# Antibody Fv designs against an Azospirillum carrier domain

The target is a carrier domain-containing protein from an unclassified Azospirillum, possibly just one domain of it.

Target sequence: MAVIRQVEAAIRTALFDPDILVDEQTTAADVDGWDSLSHVRIILEIEKRLGISIDGSEASYVKTVGELVDLIGRILSRSGKVIQR

Starting Fv: VH: QVQLVESGGGVVQPGRSLRLSCAASGFTFSSTLMHWVRQAPGKGLEWVAVISSRGSLKYYADSVKGRFTISRDNSKNTLYLQMNSLRAEDTAVYYCARADYSKSFIPGGLDIWGQGTMVTVSS VL: DIQMTQSPSTLSASVGDRVTITCRASQSVYFFLAWYQQKPGKAPKLLIYKASTLQSGVPLRFSGSGSGTEFTLTISSLQPDDFATYYCQQDLERWTFGQGTKVEIK

The site spanned helices and loops in two target stretches, Thr27 to Val40 and Gly56 to Leu68. Antibody residues are marked heavy or light and numbered sequentially along each chain; unmarked residues are the target's. All structures and outcomes here were computed, and none was measured. Each design was built on and compared with the best so far, the incumbent.

## Heavy p.Leu57Gly and p.Ser104Leu, light p.Phe32Tyr

Heavy Leu57 (CDR-H2) rested on Gly33, heavy Ser104 (CDR-H3) on Tyr61, and light Phe32 (CDR-L1) on Ser36. The design ranked far lower. No reliable pose emerged, so no single swap could be blamed.

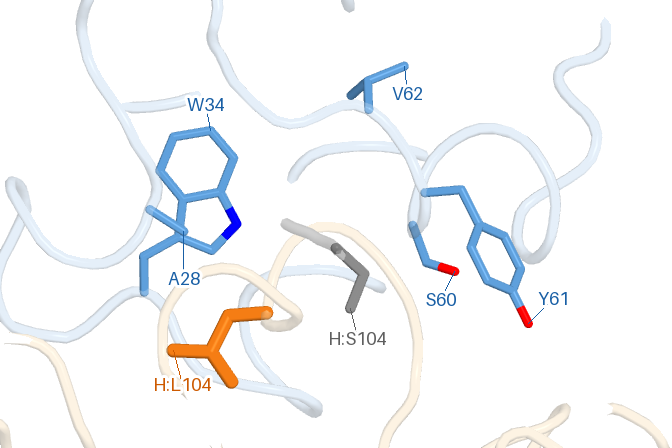
Heavy p.Ser104Leu overlaid on the earlier pose near Ser60 and Tyr61, with the old side chain gray, the new orange and the target blue. Here and below, any dashes link polar atoms that lie close in one sampled model; the text follows the consensus of the predictions, so the two can differ.

## Heavy p.Ile106Thr, light p.Leu92Ser

Heavy Ile106 (CDR-H3) lay against Ser36 and His39 and hydrogen-bonded to Ser60, backbone to backbone; light Leu92 (CDR-L3) covered Ser36 and Leu37. This was a much poorer predicted binder. Its placement was uncertain, perhaps because both smaller, polar residues offered the helix less hydrophobic surface.

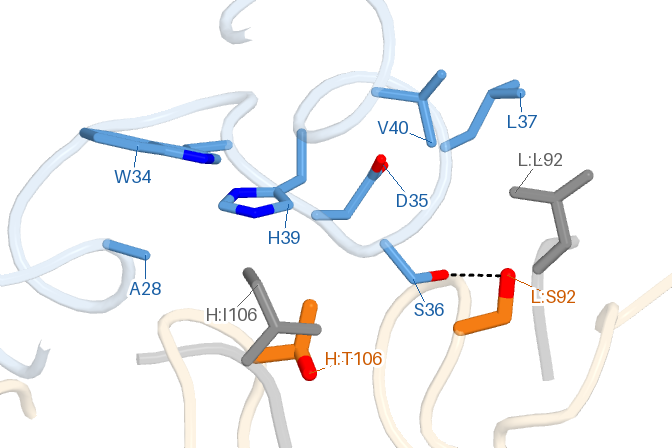
Heavy p.Ile106Thr and light p.Leu92Ser near Ser36, Leu37 and His39.

## Heavy p.Ser104Lys, light p.Leu92Lys

Heavy Ser104 touched Tyr61, and light Leu92 touched Ser36 and Leu37. The two lysines were expected to hurt badly. The complex could not be placed confidently; a charge beside nonpolar Leu37 was one possible cause.

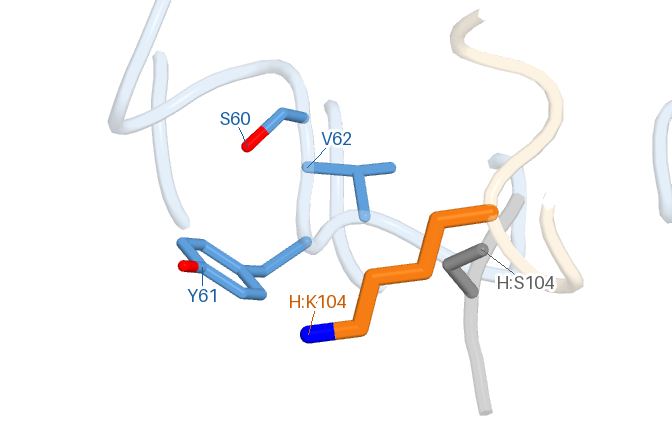
Heavy p.Ser104Lys near Ser60, Tyr61 and Val62.

## Heavy p.Lys103Trp and p.Phe105Met

In CDR-H3, heavy Lys103 grazed Tyr61 and Lys63. Heavy Phe105 nestled among Thr27, Ala28, Trp34, Ser60 and Val62 through Val65, with backbone bonds to Ser60 and Val62. The design ranked lower. The tryptophan remained peripheral, while the methionine reached Leu68 but lost Thr27, Ala28 and the Ser60 bond, suggesting a looser fit.

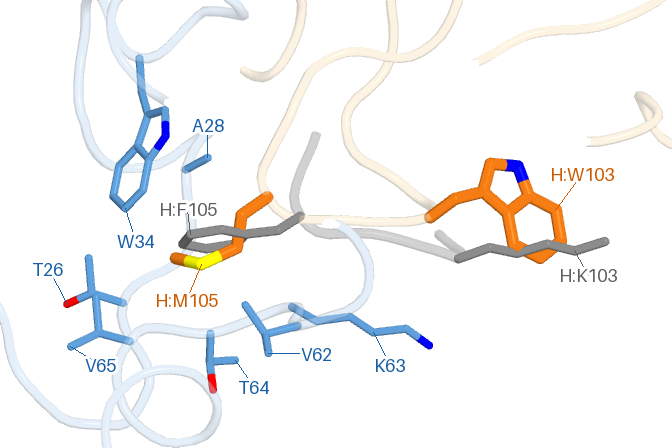
Heavy p.Phe105Met and p.Lys103Trp near Ala28, Trp34 and Lys63.

## Heavy p.Lys103Glu, light p.Leu92Gln

Heavy Lys103 only skimmed Tyr61 and Lys63, whereas light Leu92 sat against Ser36 and Leu37. A far poorer predicted binder resulted. It had no dependable pose; the polar amide may have suited Leu37 badly, though the charge reversal could also have mattered.

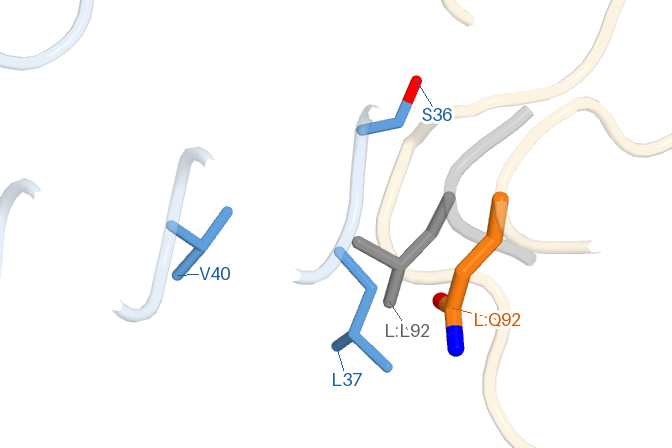
Light p.Leu92Gln near Ser36, Leu37 and Val40.

## Heavy p.Phe105Leu, light p.Leu92Asn

Heavy Phe105 filled the pocket by Trp34 and Val62, and light Leu92 met Ser36 and Leu37. The pair ranked much lower. The pose was unresolved, as with every earlier polar replacement of light Leu92, making that swap the likelier cause.

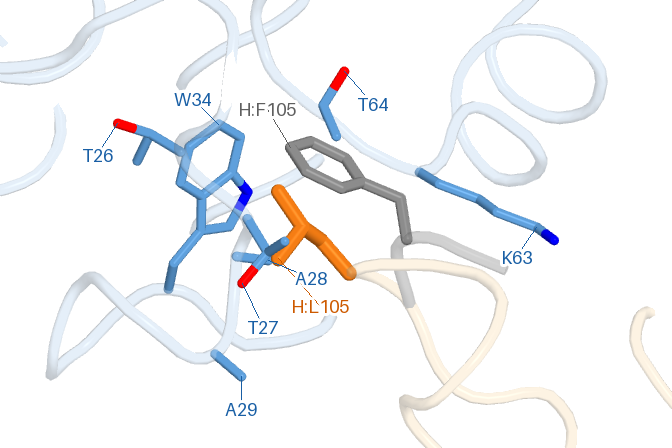
Heavy p.Phe105Leu overlaid on the earlier pose near Ala28, Trp34 and Lys63.

## Heavy p.Ser53Arg, light p.Trp95Tyr

Heavy Ser53 (CDR-H2) hardly reached Ala29, and light Trp95 (CDR-L3) had no lasting target contact. The design ranked higher and became the incumbent. The arginine lay along Ala29, hydrogen-bonded to Trp34's backbone and bonded to Asp32 through its own backbone. The tyrosine made no steady contact, so the long hydrogen-bond donor probably contributed more, although it was not tested alone.

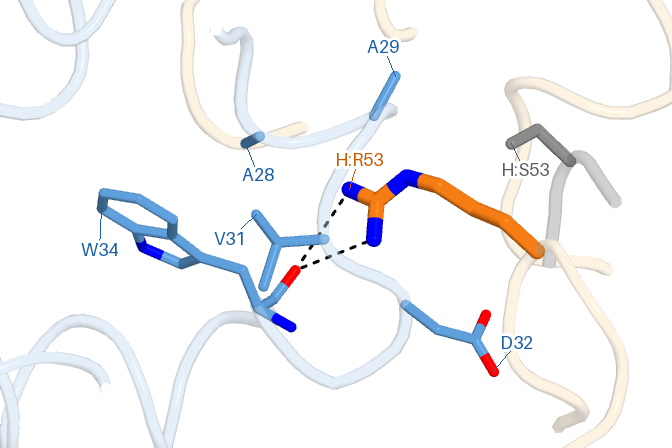
Heavy p.Ser53Arg near Ala29, Asp32 and Trp34.

## Heavy p.Leu33Asp and p.Ile106Ser

Heavy Leu33 (CDR-H1) brushed Asp35; heavy Ile106 now contacted Trp34, His39 and Ser60. Together the swaps were expected to help, and both were carried forward. The serine kept only the Ser60 backbone bond, and the aspartate sat near like-charged Asp32, so neither explained the gain. Added packing by heavy Tyr101 on Asp35 and heavy Phe105 on Leu68 may have compensated.

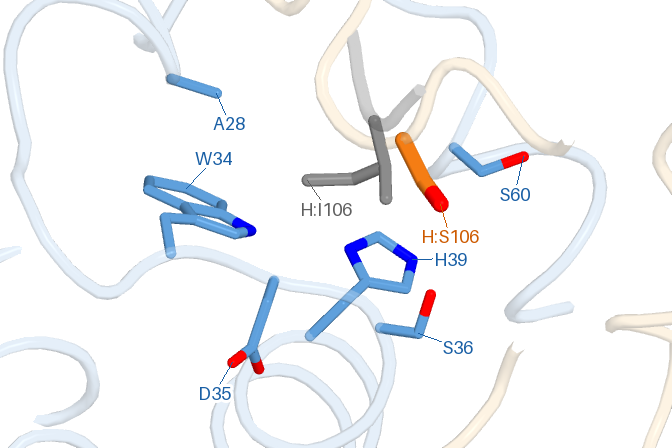
Heavy p.Ile106Ser near Trp34, His39 and Ser60.

## Heavy p.Ser52Arg and p.Phe105Val

Heavy Ser52 (CDR-H2) hydrogen-bonded to Asp32, and heavy Phe105 stretched from Thr27 and Ala28 to Leu68. The design ranked far below the incumbent. The arginine traded its Asp32 bond for a salt bridge to Asp35. The valine retained Trp34 and Val62 but lost much of the pocket and the Ser60 backbone bond, so it was probably too short.

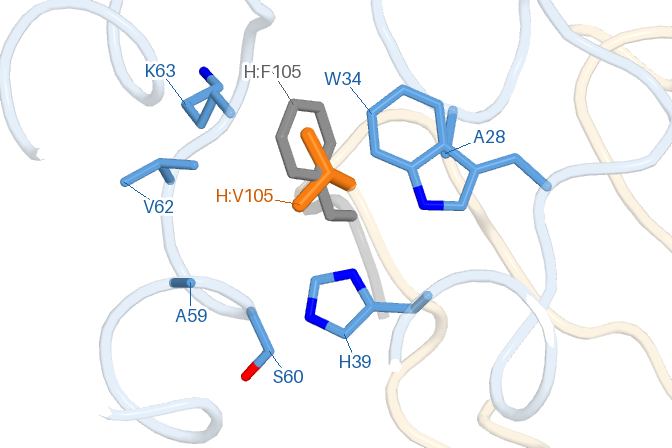
Heavy p.Phe105Val near Trp34, His39, Ser60 and Val62.

## Heavy p.Arg53Ser, light p.Leu92Asp

Heavy Arg53 bonded to Asp32 and the backbones of Ala28 and Trp34; light Leu92 still covered Ser36 and Leu37. These swaps were expected to hurt greatly. No trustworthy pose was found. Losing the arginine's reach and putting an acid beside Leu37 could each have contributed.

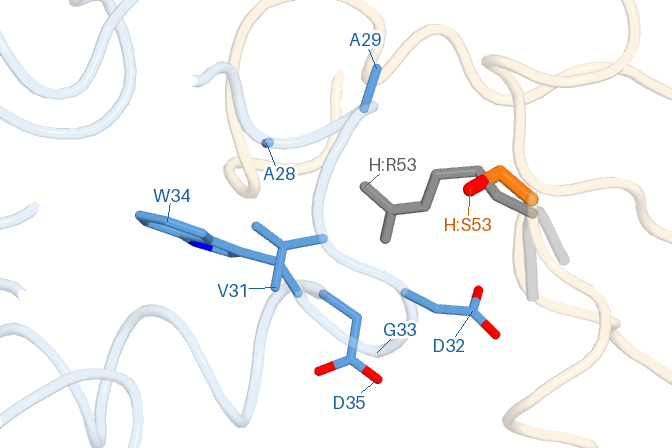
Heavy p.Arg53Ser overlaid on the earlier pose near Ala28, Asp32 and Trp34.

## Heavy p.Arg54Met, light p.Leu92Ile

Heavy Arg54 (CDR-H2) bonded to Asp30's backbone and leaned on Asp32, while light Leu92 leaned on Ser36 and Leu37. The design ranked about level, and the incumbent stayed. The methionine lost the Asp30 bond but kept the Asp32 packing and backbone bond, and the isoleucine preserved both contacts. The charge at heavy 54 seemed dispensable, and another branched hydrophobe appeared adequate at light 92.

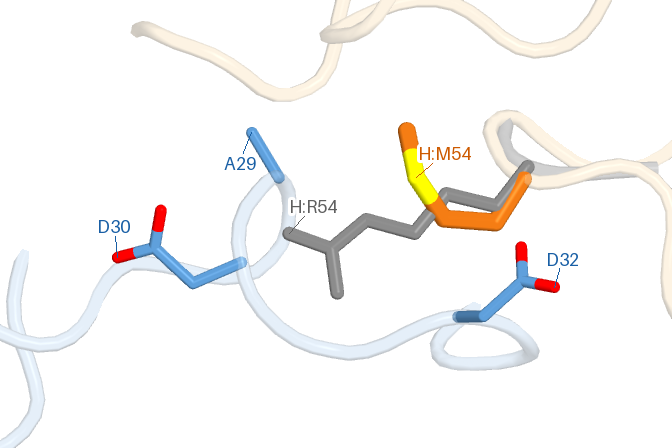
Heavy p.Arg54Met near Ala29, Asp30 and Asp32.

## Heavy p.Leu57Lys, p.Phe105Leu and p.Ser106Ile

Heavy Leu57 now just grazed Gly33, heavy Phe105 occupied the pocket, and heavy Ser106 made only its Ser60 backbone bond. This was a better predicted binder and became the incumbent. The leucine contacted Ala28, Trp34, His39, Ser60 and Val62, keeping both backbone bonds. The restored isoleucine packed against Asp35, His39 and Ser60, while the lysine hovered near Asp32. The two aliphatic residues may have fitted well together, but credit could not be divided.

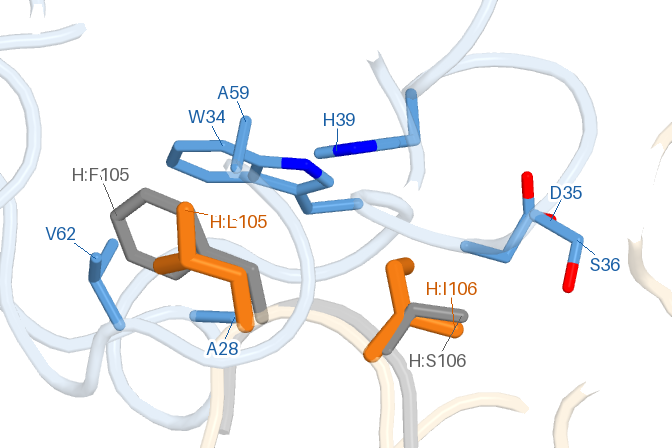
Heavy p.Phe105Leu and p.Ser106Ile near Trp34, His39 and Val62.

## Heavy p.Ser52Tyr and p.Ser104Lys

Heavy Ser52 bonded to Asp32, and heavy Ser104 rested on Tyr61. The swaps were expected to hurt. The lysine still met Tyr61, while the tyrosine packed on Asp32 and Asp35 and bonded to the latter instead. Heavy Tyr101 lost Asp35, hinting that the added bulk displaced it.

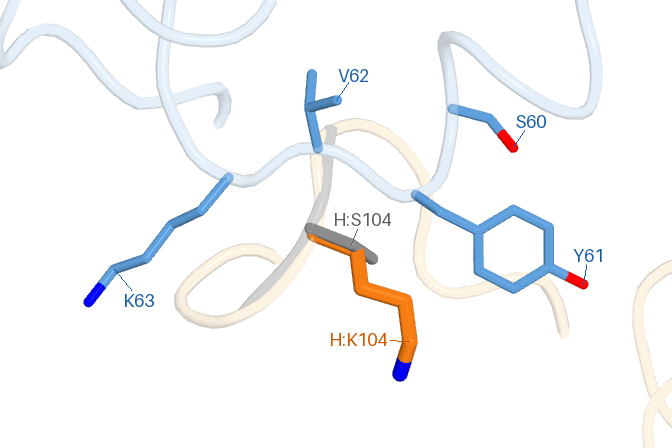
Heavy p.Ser104Lys near Tyr61 and Lys63.

## Heavy p.Arg53Val and p.Ser56Ala

In CDR-H2, heavy Arg53 bridged Ala28, Ala29, Asp32 and Trp34, and heavy Ser56 bonded to Asp32 through both side chain and backbone. The design ranked much lower. Both replacements made only glancing contact, and heavy Arg54 also released Asp32. Removing the side-chain donors apparently unravelled the network around this acidic loop.

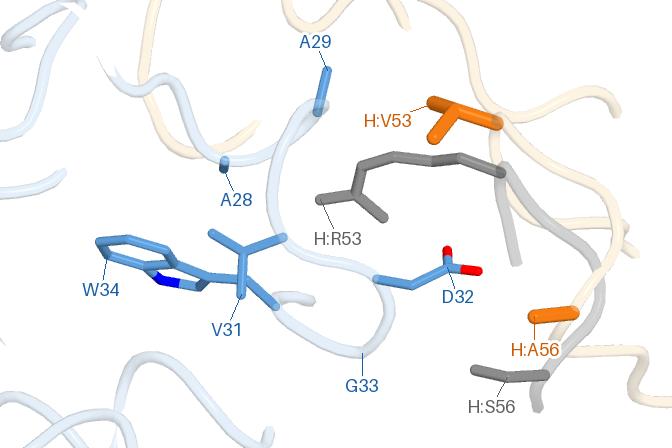
Heavy p.Arg53Val and p.Ser56Ala near Ala29, Asp32 and Trp34.

## Heavy p.Ile106Met, light p.Phe31Ser

Heavy Ile106 contacted Asp35, His39 and Ser60; light Phe31 (CDR-L1) lay across Gly56, Ser57 and Ser60. The result was a far poorer predicted binder. The methionine lost Asp35 and the Ser60 backbone bond, and the serine made no lasting contact. The flat helical patch probably needed the broad ring, though either loss could have mattered.

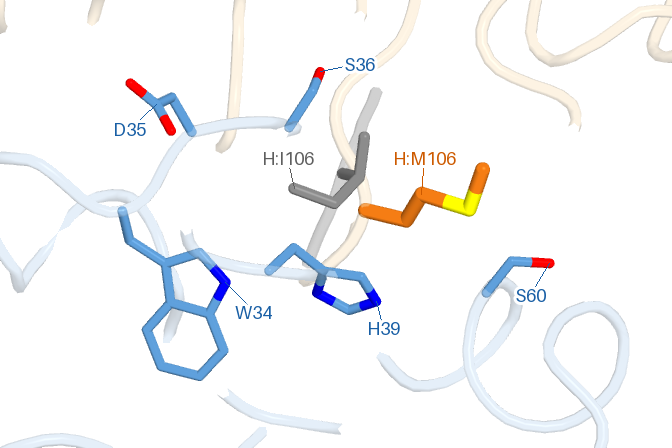
Heavy p.Ile106Met near Asp35, His39 and Ser60.

## Heavy p.Gly55Lys and p.Tyr101Ile, light p.Phe31Asn

Heavy Gly55 (CDR-H2) skimmed Asp32. Heavy Tyr101 (CDR-H3) covered Ala28, Ala29 and Asp35, with a backbone bond to Ala29, and light Phe31 covered Gly56, Ser57 and Ser60. The trio ranked far lower. The lysine gained a backbone bond to Asp32 and the asparagine bonded to Ser60, but the isoleucine kept only Ala29 packing. The new bonds seemingly could not replace two aromatic surfaces.

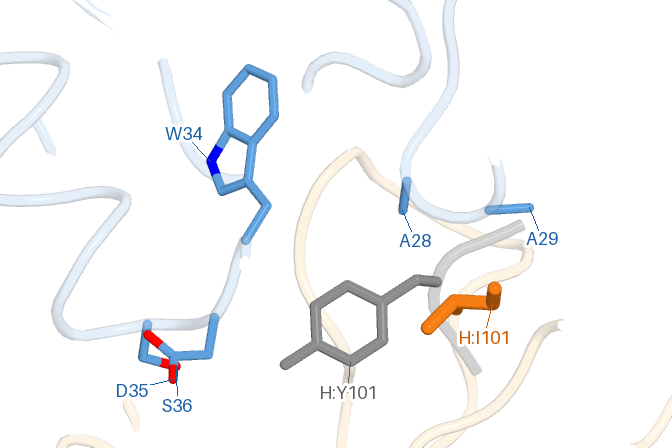
Heavy p.Tyr101Ile near Ala28, Ala29 and Asp35.

## Heavy p.Arg53Phe and p.Leu105Lys

Heavy Arg53 bonded to the Ala28 and Trp34 backbones, and heavy Leu105 sat among Ala28, Trp34, His39, Ser60 and Val62. The swaps were expected to hurt severely. No convincing pose remained, plausibly because phenylalanine's ring could not donate those bonds and lysine brought charge into a largely nonpolar pocket.

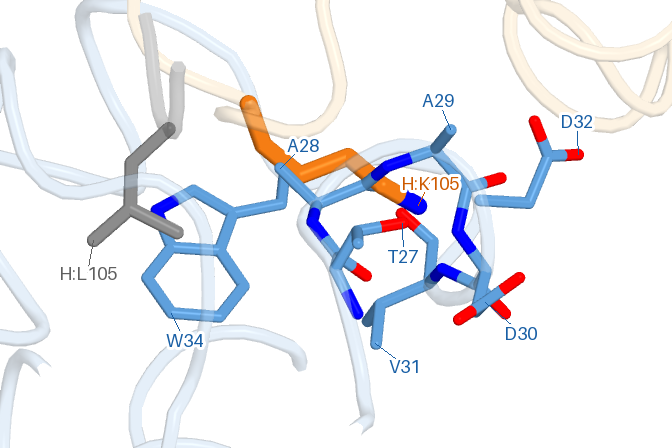
Heavy p.Leu105Lys overlaid on the earlier pose near Ala28 and Trp34.

## The resulting Fv and the target's preferences

The best design carried heavy p.Leu33Asp, p.Ser53Arg, p.Leu57Lys and p.Phe105Leu, plus light p.Trp95Tyr. It ranked far higher than the start, with a confidently predicted interface.

Final Fv: VH: QVQLVESGGGVVQPGRSLRLSCAASGFTFSSTDMHWVRQAPGKGLEWVAVISRRGSKKYYADSVKGRFTISRDNSKNTLYLQMNSLRAEDTAVYYCARADYSKSLIPGGLDIWGQGTMVTVSS VL: DIQMTQSPSTLSASVGDRVTITCRASQSVYFFLAWYQQKPGKAPKLLIYKASTLQSGVPLRFSGSGSGTEFTLTISSLQPDDFATYYCQQDLERYTFGQGTKVEIK

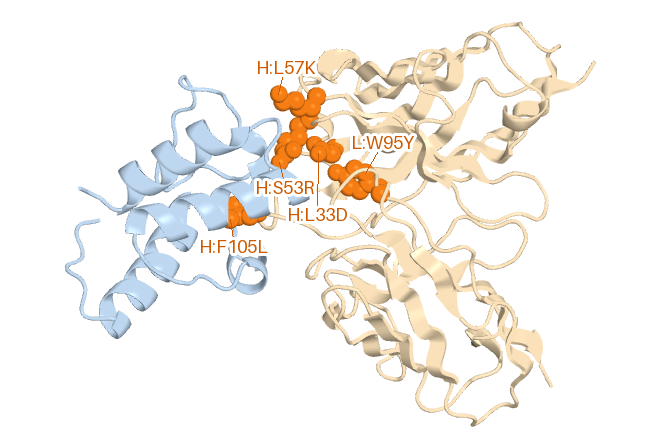
The whole final complex, with the target pale blue, the Fv pale orange and side chains differing from the start as orange spheres.

The predictions favored hydrogen-bond donors around the target's Asp32 loop: small serines at heavy 52 and 56, and a long arginine at heavy 53 reaching the Ala28 and Trp34 backbones. Heavy 54 tolerated methionine.

In CDR-H3, they favored leucine or phenylalanine at heavy 105, between Trp34 and Val62, with backbone bonds to Ser60 and Val62 intact. Heavy 106 accepted isoleucine or serine, both keeping the Ser60 backbone bond. Aromatic rings were preferred at heavy 101, over Ala28 and Ala29, and at light 31, over Gly56 and Ser57. Light 92 called for leucine or isoleucine against Leu37.

The predictions argued against polar residues at light 92, bulk at heavy 52, valine or lysine at heavy 105, and removing heavy Arg53 or either ring. Because every design combined swaps, these preferences remained inferences.